# Substitutions in a minibinder against 5-formyltetrahydrofolate cyclo-ligase

The target is 5-formyltetrahydrofolate cyclo-ligase from *Leptotrichia hongkongensis*.

Target sequence: MVSYIENVQNIMIFMDMKTEVKITKLLELYPKKNFFISKITNSKNREMKINKYNKNELILHKFGYYESSSNDFYDEEILDVVIVPALAFDSKKNRIGFGGGYYDTFLEKVRKKNNKVLFIGVCYDFQIIDSVPTEKHDITLDFVVSESKIII

Starting binder sequence: MEREKSREERKEEFRELFEEFLKDGGTIEGYIKFVAEFKEMVEEGEFSKEDVFAALIFFAIEFVPLKRSGELNDEDVEYFKELFEELMELIRKL

Predicted complex (target, then binder):
């Protein structure tokens, strides 16, 4: 067991919307971990960067999610875990995103910089469907967690 | 009445219990203790379904690297699965 203790420190979360798992509860339960959130920095290129979470810097983006008002960005290479939102997931750990391609672009970039990072889908049971249509460049997640299922 | 601590006091107890779990290397015994105490707090109404789910997610995050590393034998893996099932049962009851 002892080798496990220092493995996960830098966690990217999404700022949960009404229909999503309330992942921001992790902030309350694990205050000594480092949490990061996304900020859209170039919609033409579908580019996102990460800020360290700070509750005093939150602003509402026109797409309905909260992001940081800060432009103090961190290199994605530091991330240990990325918690990935989606509309749906399947048992092969594929996902249906929100259609903008931001997470697909981001995850591809992160994987290229750091091949040890874990991509974790978090959802409710009803968001797990039989089959997600996939394309050859889609990023497969490392595992998916719901209230009654862990898909590894 | 010793069970009617304030919400903030209970959150601090959870953080302390979780920190001890992490420092003591996340042993099966420590995990069992953590789940048992967390389950009691949930039954007393201090945590929402979402809080319990967030705890489950975090345990899953910490467990996967251990399983991949090969440091857990089959018996340890089975004990961790039982602990996950206990947390999932708590979620179902809320």
């Amino acid at each position: 067991m002892v080798s496990y203790i220092e493995n996960v420190q830098n966690i990217m979360i999404f700022m949960d919307m009404k229909t999503e798992v309330k992942i921001t509860k992790l902030l309350e339960l694990y205050p000594k971990k480092n949490f990061f959130i996304s900020k859209i920095t170039n919609s033409k290129n579908r580019e996102m960067k990460i800020n360290k979470y700070n509750k005093n810097e939150l602003i509402l983006h026109k797409f309905g999610y909260y992001e940081s008002s800060s432009n103090d960005f961190y290199d994605e290479e530091i991330l240990d875990v990325v918690i990935v939102p989606a509309l749906a997931f399947d048992s092969k750990k594929n996902r249906i995103g929100f259609g903008g391609g931001y997470y697909d672009t981001f995850l591809e970039k992160v994987r290229k910089k750091n091949n040890k990072v874990l991509f974790i889908g978090v959802c409710y049971d009803f968001q797990i469907i039989d089959s997600v249509p996939t394309e050859k460049h889609d990023i497969t997640l490392d595992f998916v967690v719901s209230e009654s299922k862990i898909i590894i | 009445m010793e069970r009617e601590k304030s919400r903030e006091e209970r959150k601090e107890e959870f953080r302390e219990l979780f920190e001890e779990f992490l420092k003591d290397g996340g042993t099966i015994e420590g995990y069992i203790k953590f789940v048992a105490e967390f389950k009691e707090m949930v039954e007393e109404g201090e945590f929402s379904k979402e809080d319990v789910f967030a705890a489950l997610i975090f345990f899953a995050i910490e467990f996967v690297p251990l399983k991949r590393s090969g440091e857990l034998n089959d018996e340890d893996v089975e004990y961790f699965k039982e602990l996950f099932e206990e947390l999932m049962e708590l979620i179902r009851k809320l």

Every structure and outcome here reflects a computed view of the interface rather than a laboratory measurement.

## The side chains of binder helices 3 and 4

What does M88L, in binder helix 4, do to the starting design?

It ranks worse, so the starting design remains the reference, meaning the best design so far. Leucine keeps the site hydrophobic but replaces a long, flexible side chain with a shorter, branched one. Neither design is placed reliably on the target, so no particular contact can be blamed.

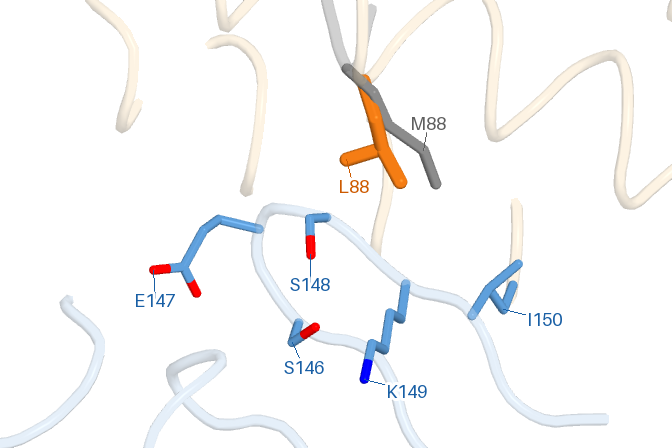
Binder substitution M88L near target S148, K149 and I150, with the old side chain in gray, the new one in orange and target residues in blue. Throughout, dashed lines are the polar contacts of just the one model drawn; the description keeps to bonds found in a majority of the models.

How does L56F, in binder helix 3, compare?

The predicted effect is negative. An aromatic ring may be harder to accommodate than leucine, although the binding geometry is too uncertain in both designs to show this.

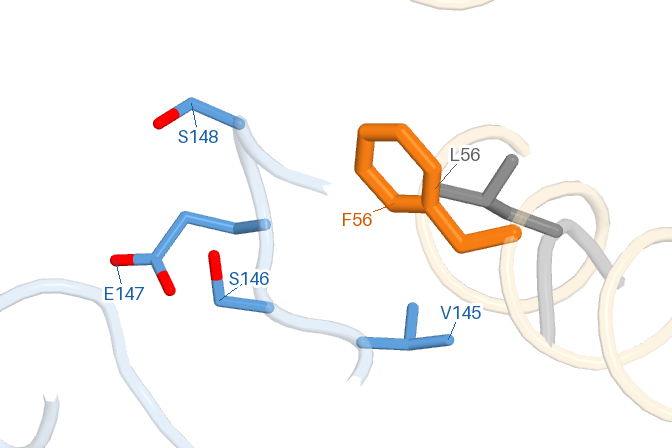
Binder substitution L56F beside target V145, S146, E147 and S148.

What happens when F53S puts a small polar residue in the same helix?

The variant is a poorer predicted binder. Serine gives up a broad hydrophobic surface, a plausible cost, but there are no dependable contacts to confirm it.

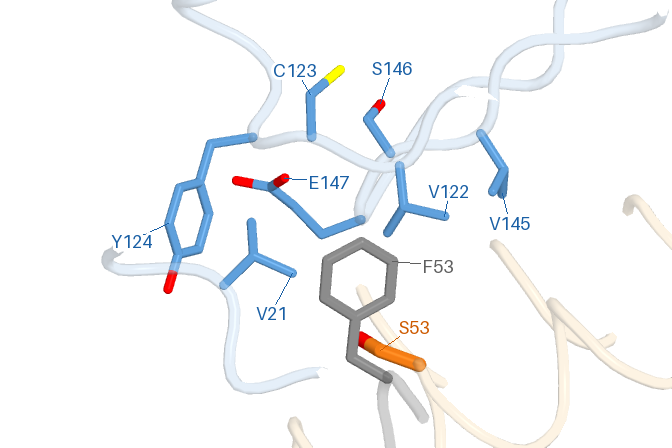
Binder substitution F53S with target V21, Y124, S146 and E147.

Does F84W, which enlarges a ring in binder helix 4, help or hurt?

It is expected to reduce affinity. Tryptophan adds bulk and a polar NH group; with the interface unresolved, either could be responsible.

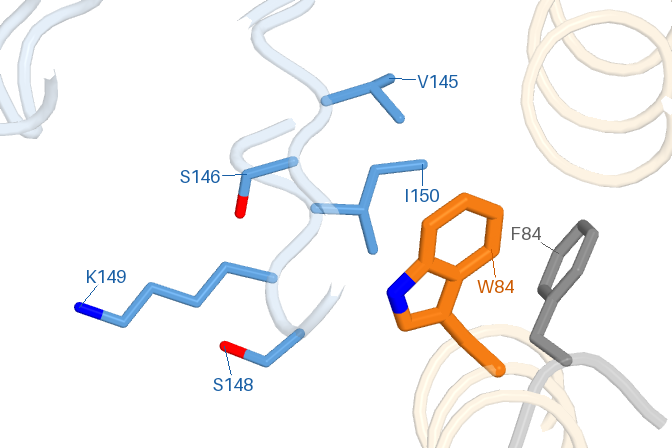
Binder substitution F84W near target V145, K149 and I150.

What comes of reversing a charge in binder helix 3 with E62R?

This step ranks worse than the reference. Arginine is longer than glutamate and attracts different partners, but neither model is settled enough to identify them.

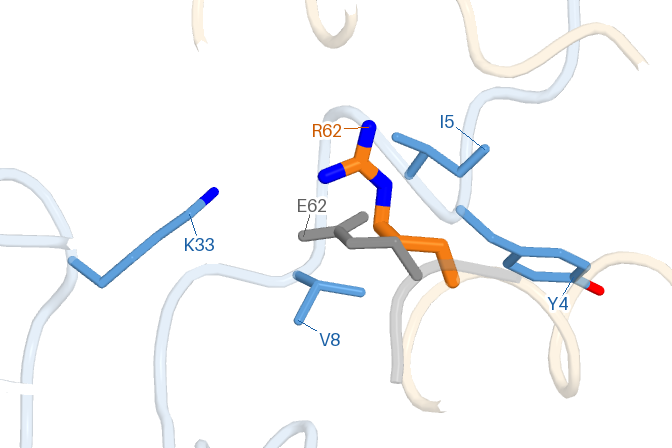
Binder substitution E62R with target Y4, I5, V8 and K33.

How does R68N, farther along that helix, fare?

The ranking is essentially unchanged, and the reference stays. Exchanging a long cation for a short, neutral amide leaves the binder's placement in doubt and suggests that this arginine contributes little.

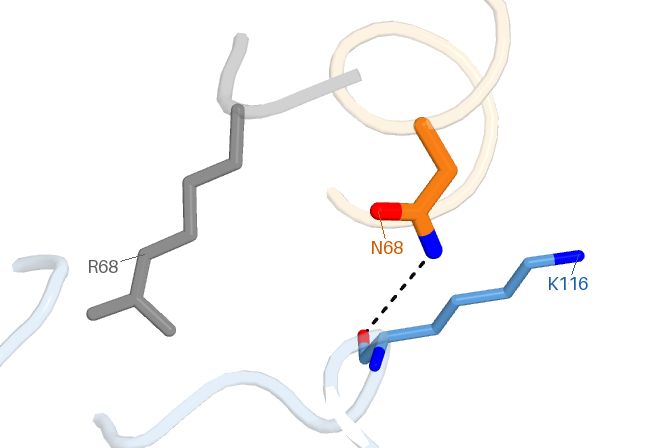
Binder substitution R68N near target K116, with the old binder superimposed on the new pose.

What is the effect of D51G, also in binder helix 3?

It gives a poorer predicted binder. Glycine removes a carboxylate and tends to destabilize helices. Without a trustworthy complex, these explanations cannot be separated.

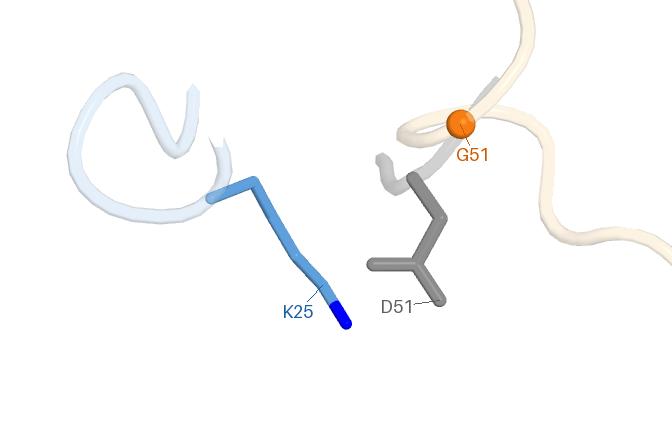
Binder substitution D51G beside target K25.

How does the same helix respond to I61Y?

Predicted affinity falls. A large ring with a hydroxyl may fit less well than compact, nonpolar isoleucine, though this is an inference from chemistry alone, as neither version docks convincingly.

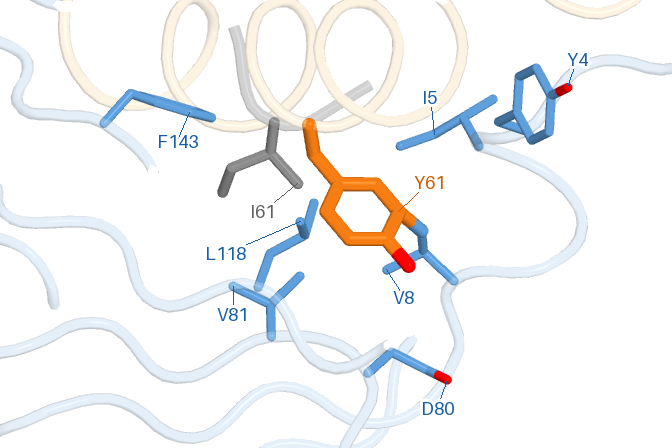
Binder substitution I61Y among target V8, V81, L118 and F143.

What if binder position 53 takes a small hydrophobic residue, through F53V?

The design ranks worse, and its placement is still uncertain. Since valine and serine both lose to phenylalanine, polarity alone is unlikely to be the cause.

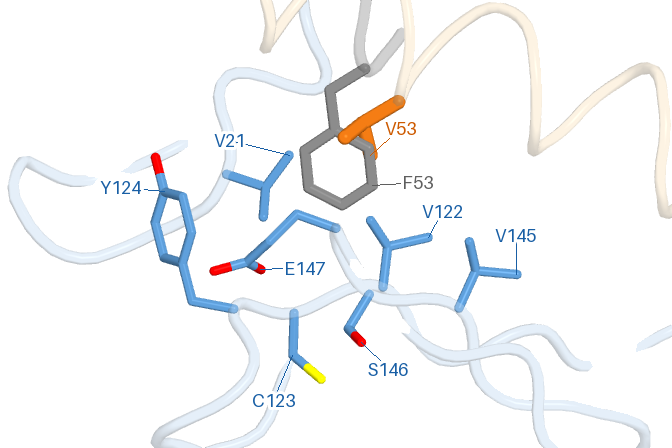
Binder substitution F53V with target V21, V122, Y124 and V145.

And what of F53L, with a somewhat longer side chain?

Again the predicted effect is negative, with no reliable contacts to inspect. Leucine is hydrophobic and well suited to helices, so the simplest reading of all three replacements is that this position favors the size or flat shape of phenylalanine.

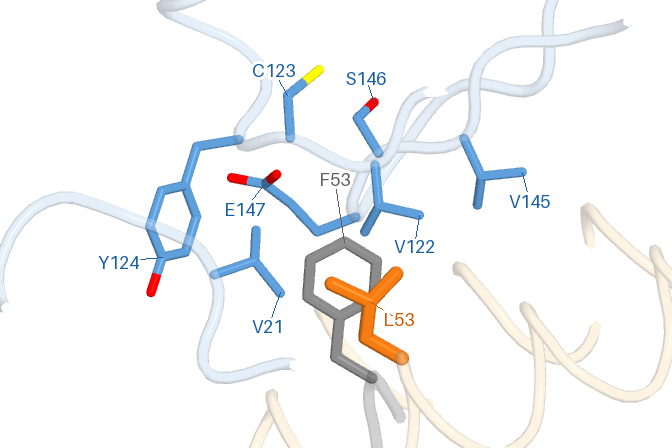
Binder substitution F53L with target V21, Y124, S146 and E147.

How does R68K, which keeps the positive charge in binder helix 3, compare with the reference?

It is a better predicted binder and becomes the new reference. The complex now has a well-defined arrangement, with binder K68 resting against target L118. Lysine's slender hydrocarbon stem may suit that leucine better than either arginine, with its broad tip, or the short, polar asparagine.

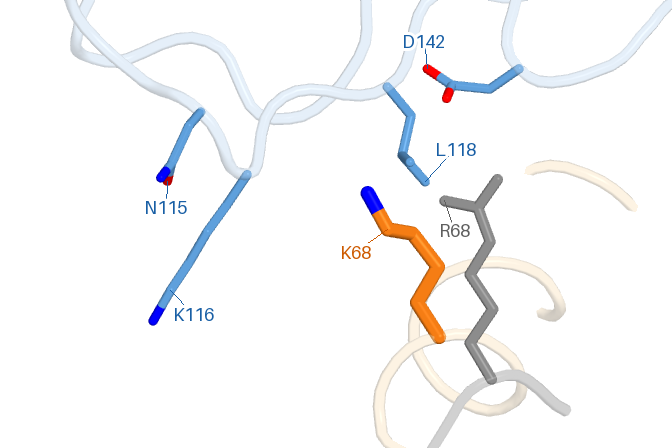
Binder substitution R68K near target N115, K116, L118 and D142.

## Binder helix 1 and the edge of the interface

With R68K carried forward, what does R7E in binder helix 1 do?

It ranks better and is kept. Neither residue at position 7 touches the target consistently. Elsewhere, binder I61 loses its contact with target V81, and binder V64 and K68 lose theirs with target L118. These changes do not explain the gain; a shift in overall charge or in helix stability is only a possibility.

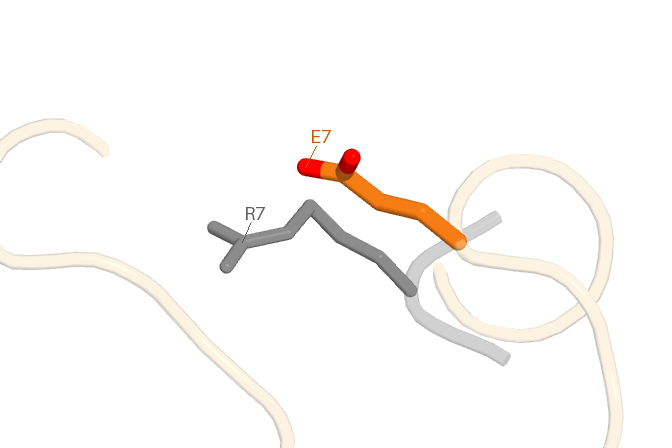
Binder substitution R7E, with the old binder superimposed on the new pose and no target residue near enough to draw.

What follows from R15V in the same helix?

This substitution is expected to enhance affinity, and it joins the reference. Binder R15 makes a hydrogen bond to the backbone of target E28 and lies against target P31. Valine keeps only the proline contact, for which a small nonpolar side chain is a natural match.

Other contacts change too. Binder F18, Y31 and A54 now meet target K33, I5 and L26, respectively. Binder L56 leaves target V145, and the salt bridges from binder E62 to target K33 and from binder K68 to target D142 disappear. The benefit may therefore come from wider repacking as much as from the valine itself.

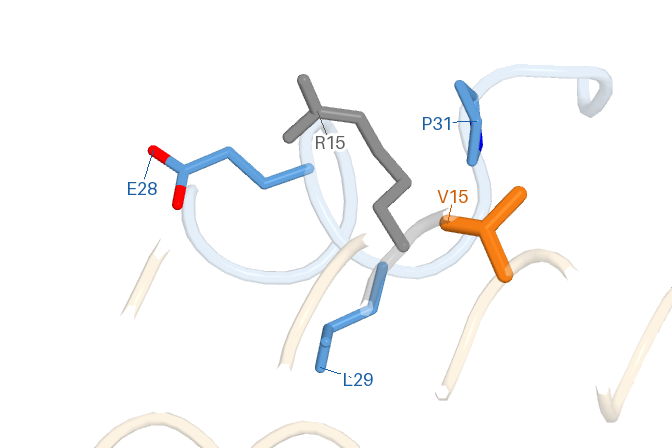
Binder substitution R15V beside target E28, L29 and P31.

## The target's C-terminal strand and N-terminal region

How does M88L, in binder helix 4, fare in a reference that carries R68K, R7E and R15V?

It ranks far worse and is dropped. Binder M88 lies along target S148, K149 and I150, where a loop runs into a strand. With leucine, the binder as a whole can no longer be placed with confidence. Methionine's reach and flexibility probably let it follow this surface, which would also fit the loss in the first step.

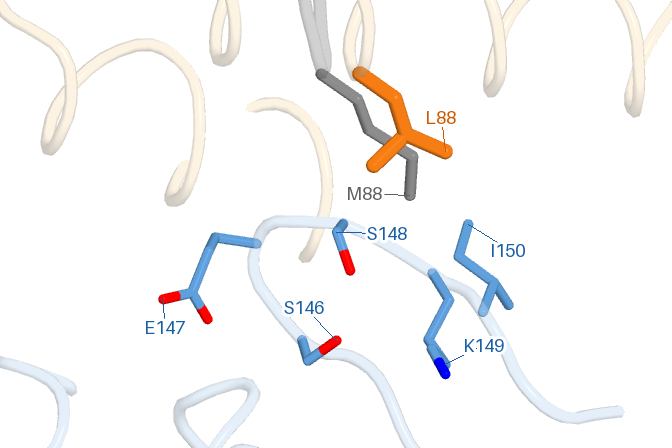
Binder substitution M88L alongside target residues S146 through I150.

What happens when the binder takes L22K in helix 1, E50H and F58I in helix 3, and D76E in helix 4 together?

The predicted effect is positive, and all four enter the reference. Binder L22 has no consistent target partner, whereas K22 sits near target K33, a potentially repulsive pairing. Binder H50 touches target K22 and K25, just as E50 does. Binder F58 contacts target V8, I11, L26, Y30 and K33, while the smaller I58 settles against target L26, L29 and Y30, a largely hydrophobic patch. Binder E76, longer than the unengaged aspartate, reaches target Y4, lying against it and forming a hydrogen bond.

The binder also shifts on the target. Its K11 gains contact with target L29, its T27 meets target S3, and its D24 forms a backbone hydrogen bond to that serine. Packing is lost between binder F14, F18 and I28 and target Y30, K33 and Y4, respectively. The fit of I58 and the reach of E76 are plausible contributors, but no substitution is tested alone, so none can take the credit.

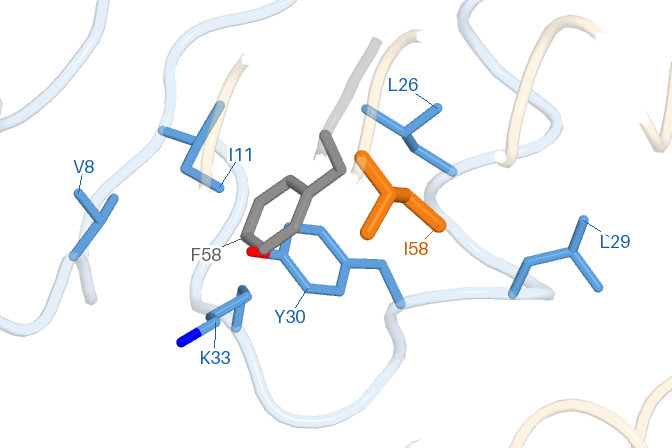
Binder substitution F58I among target V8, I11, L26, L29, Y30 and K33.

## The interface as a whole

The best design overall carries R7E, R15V, L22K, E50H, F58I, R68K and D76E. It ranks far better than the start, and its interface is predicted with confidence.

Final binder sequence: MEREKSEEERKEEFVELFEEFKKDGGTIEGYIKFVAEFKEMVEEGEFSKHDVFAALIIFAIEFVPLKKSGELNDEEVEYFKELFEELMELIRKL

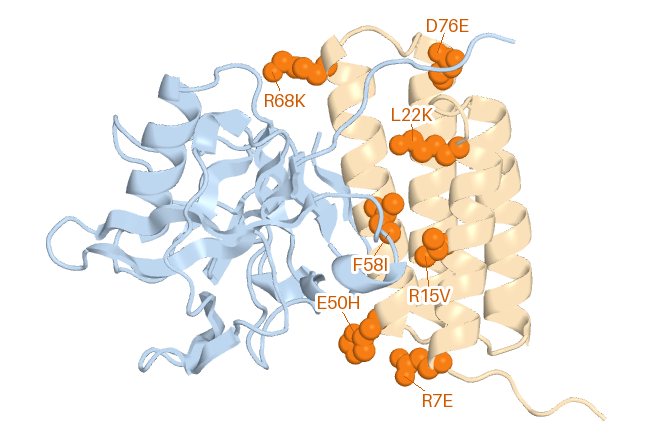
The whole final complex, with the target in pale blue, the binder in pale orange and side chains that differ from the start as orange spheres.

The predictions favor a hydrophobic face on binder helix 3 as the center of the interface. Binder F53 supplies an aromatic ring against target V21, Y124, S146 and E147. Binder I57, I58 and I61 offer branched aliphatic side chains to a surface that includes target I11, I23, L26 and Y30. Binder L56 meets target V145, while binder V64, P65 and K68 gather around target L118, with lysine preferred at 68 over arginine or asparagine.

On one flank, the models favor phenylalanine at binder position 84, against target F143 and I150, and flexible methionine at 88, along target E147 to K149. On the other, they favor compact, nonpolar binder V15 against target L29 and P31. Acidic side chains supply polar links: binder D51 forms a salt bridge with target K25, and binder E62 and E76 make hydrogen bonds to target Y30 and Y4, respectively.

The predictions argue against shrinking binder F53, putting bulkier aromatics at 56, 61 or 84, placing glycine at 51 or arginine at 62, although these are tested only in the uncertainly placed starting design. The clearest substitution to avoid is M88L, which is expected to reduce affinity in both backgrounds tried.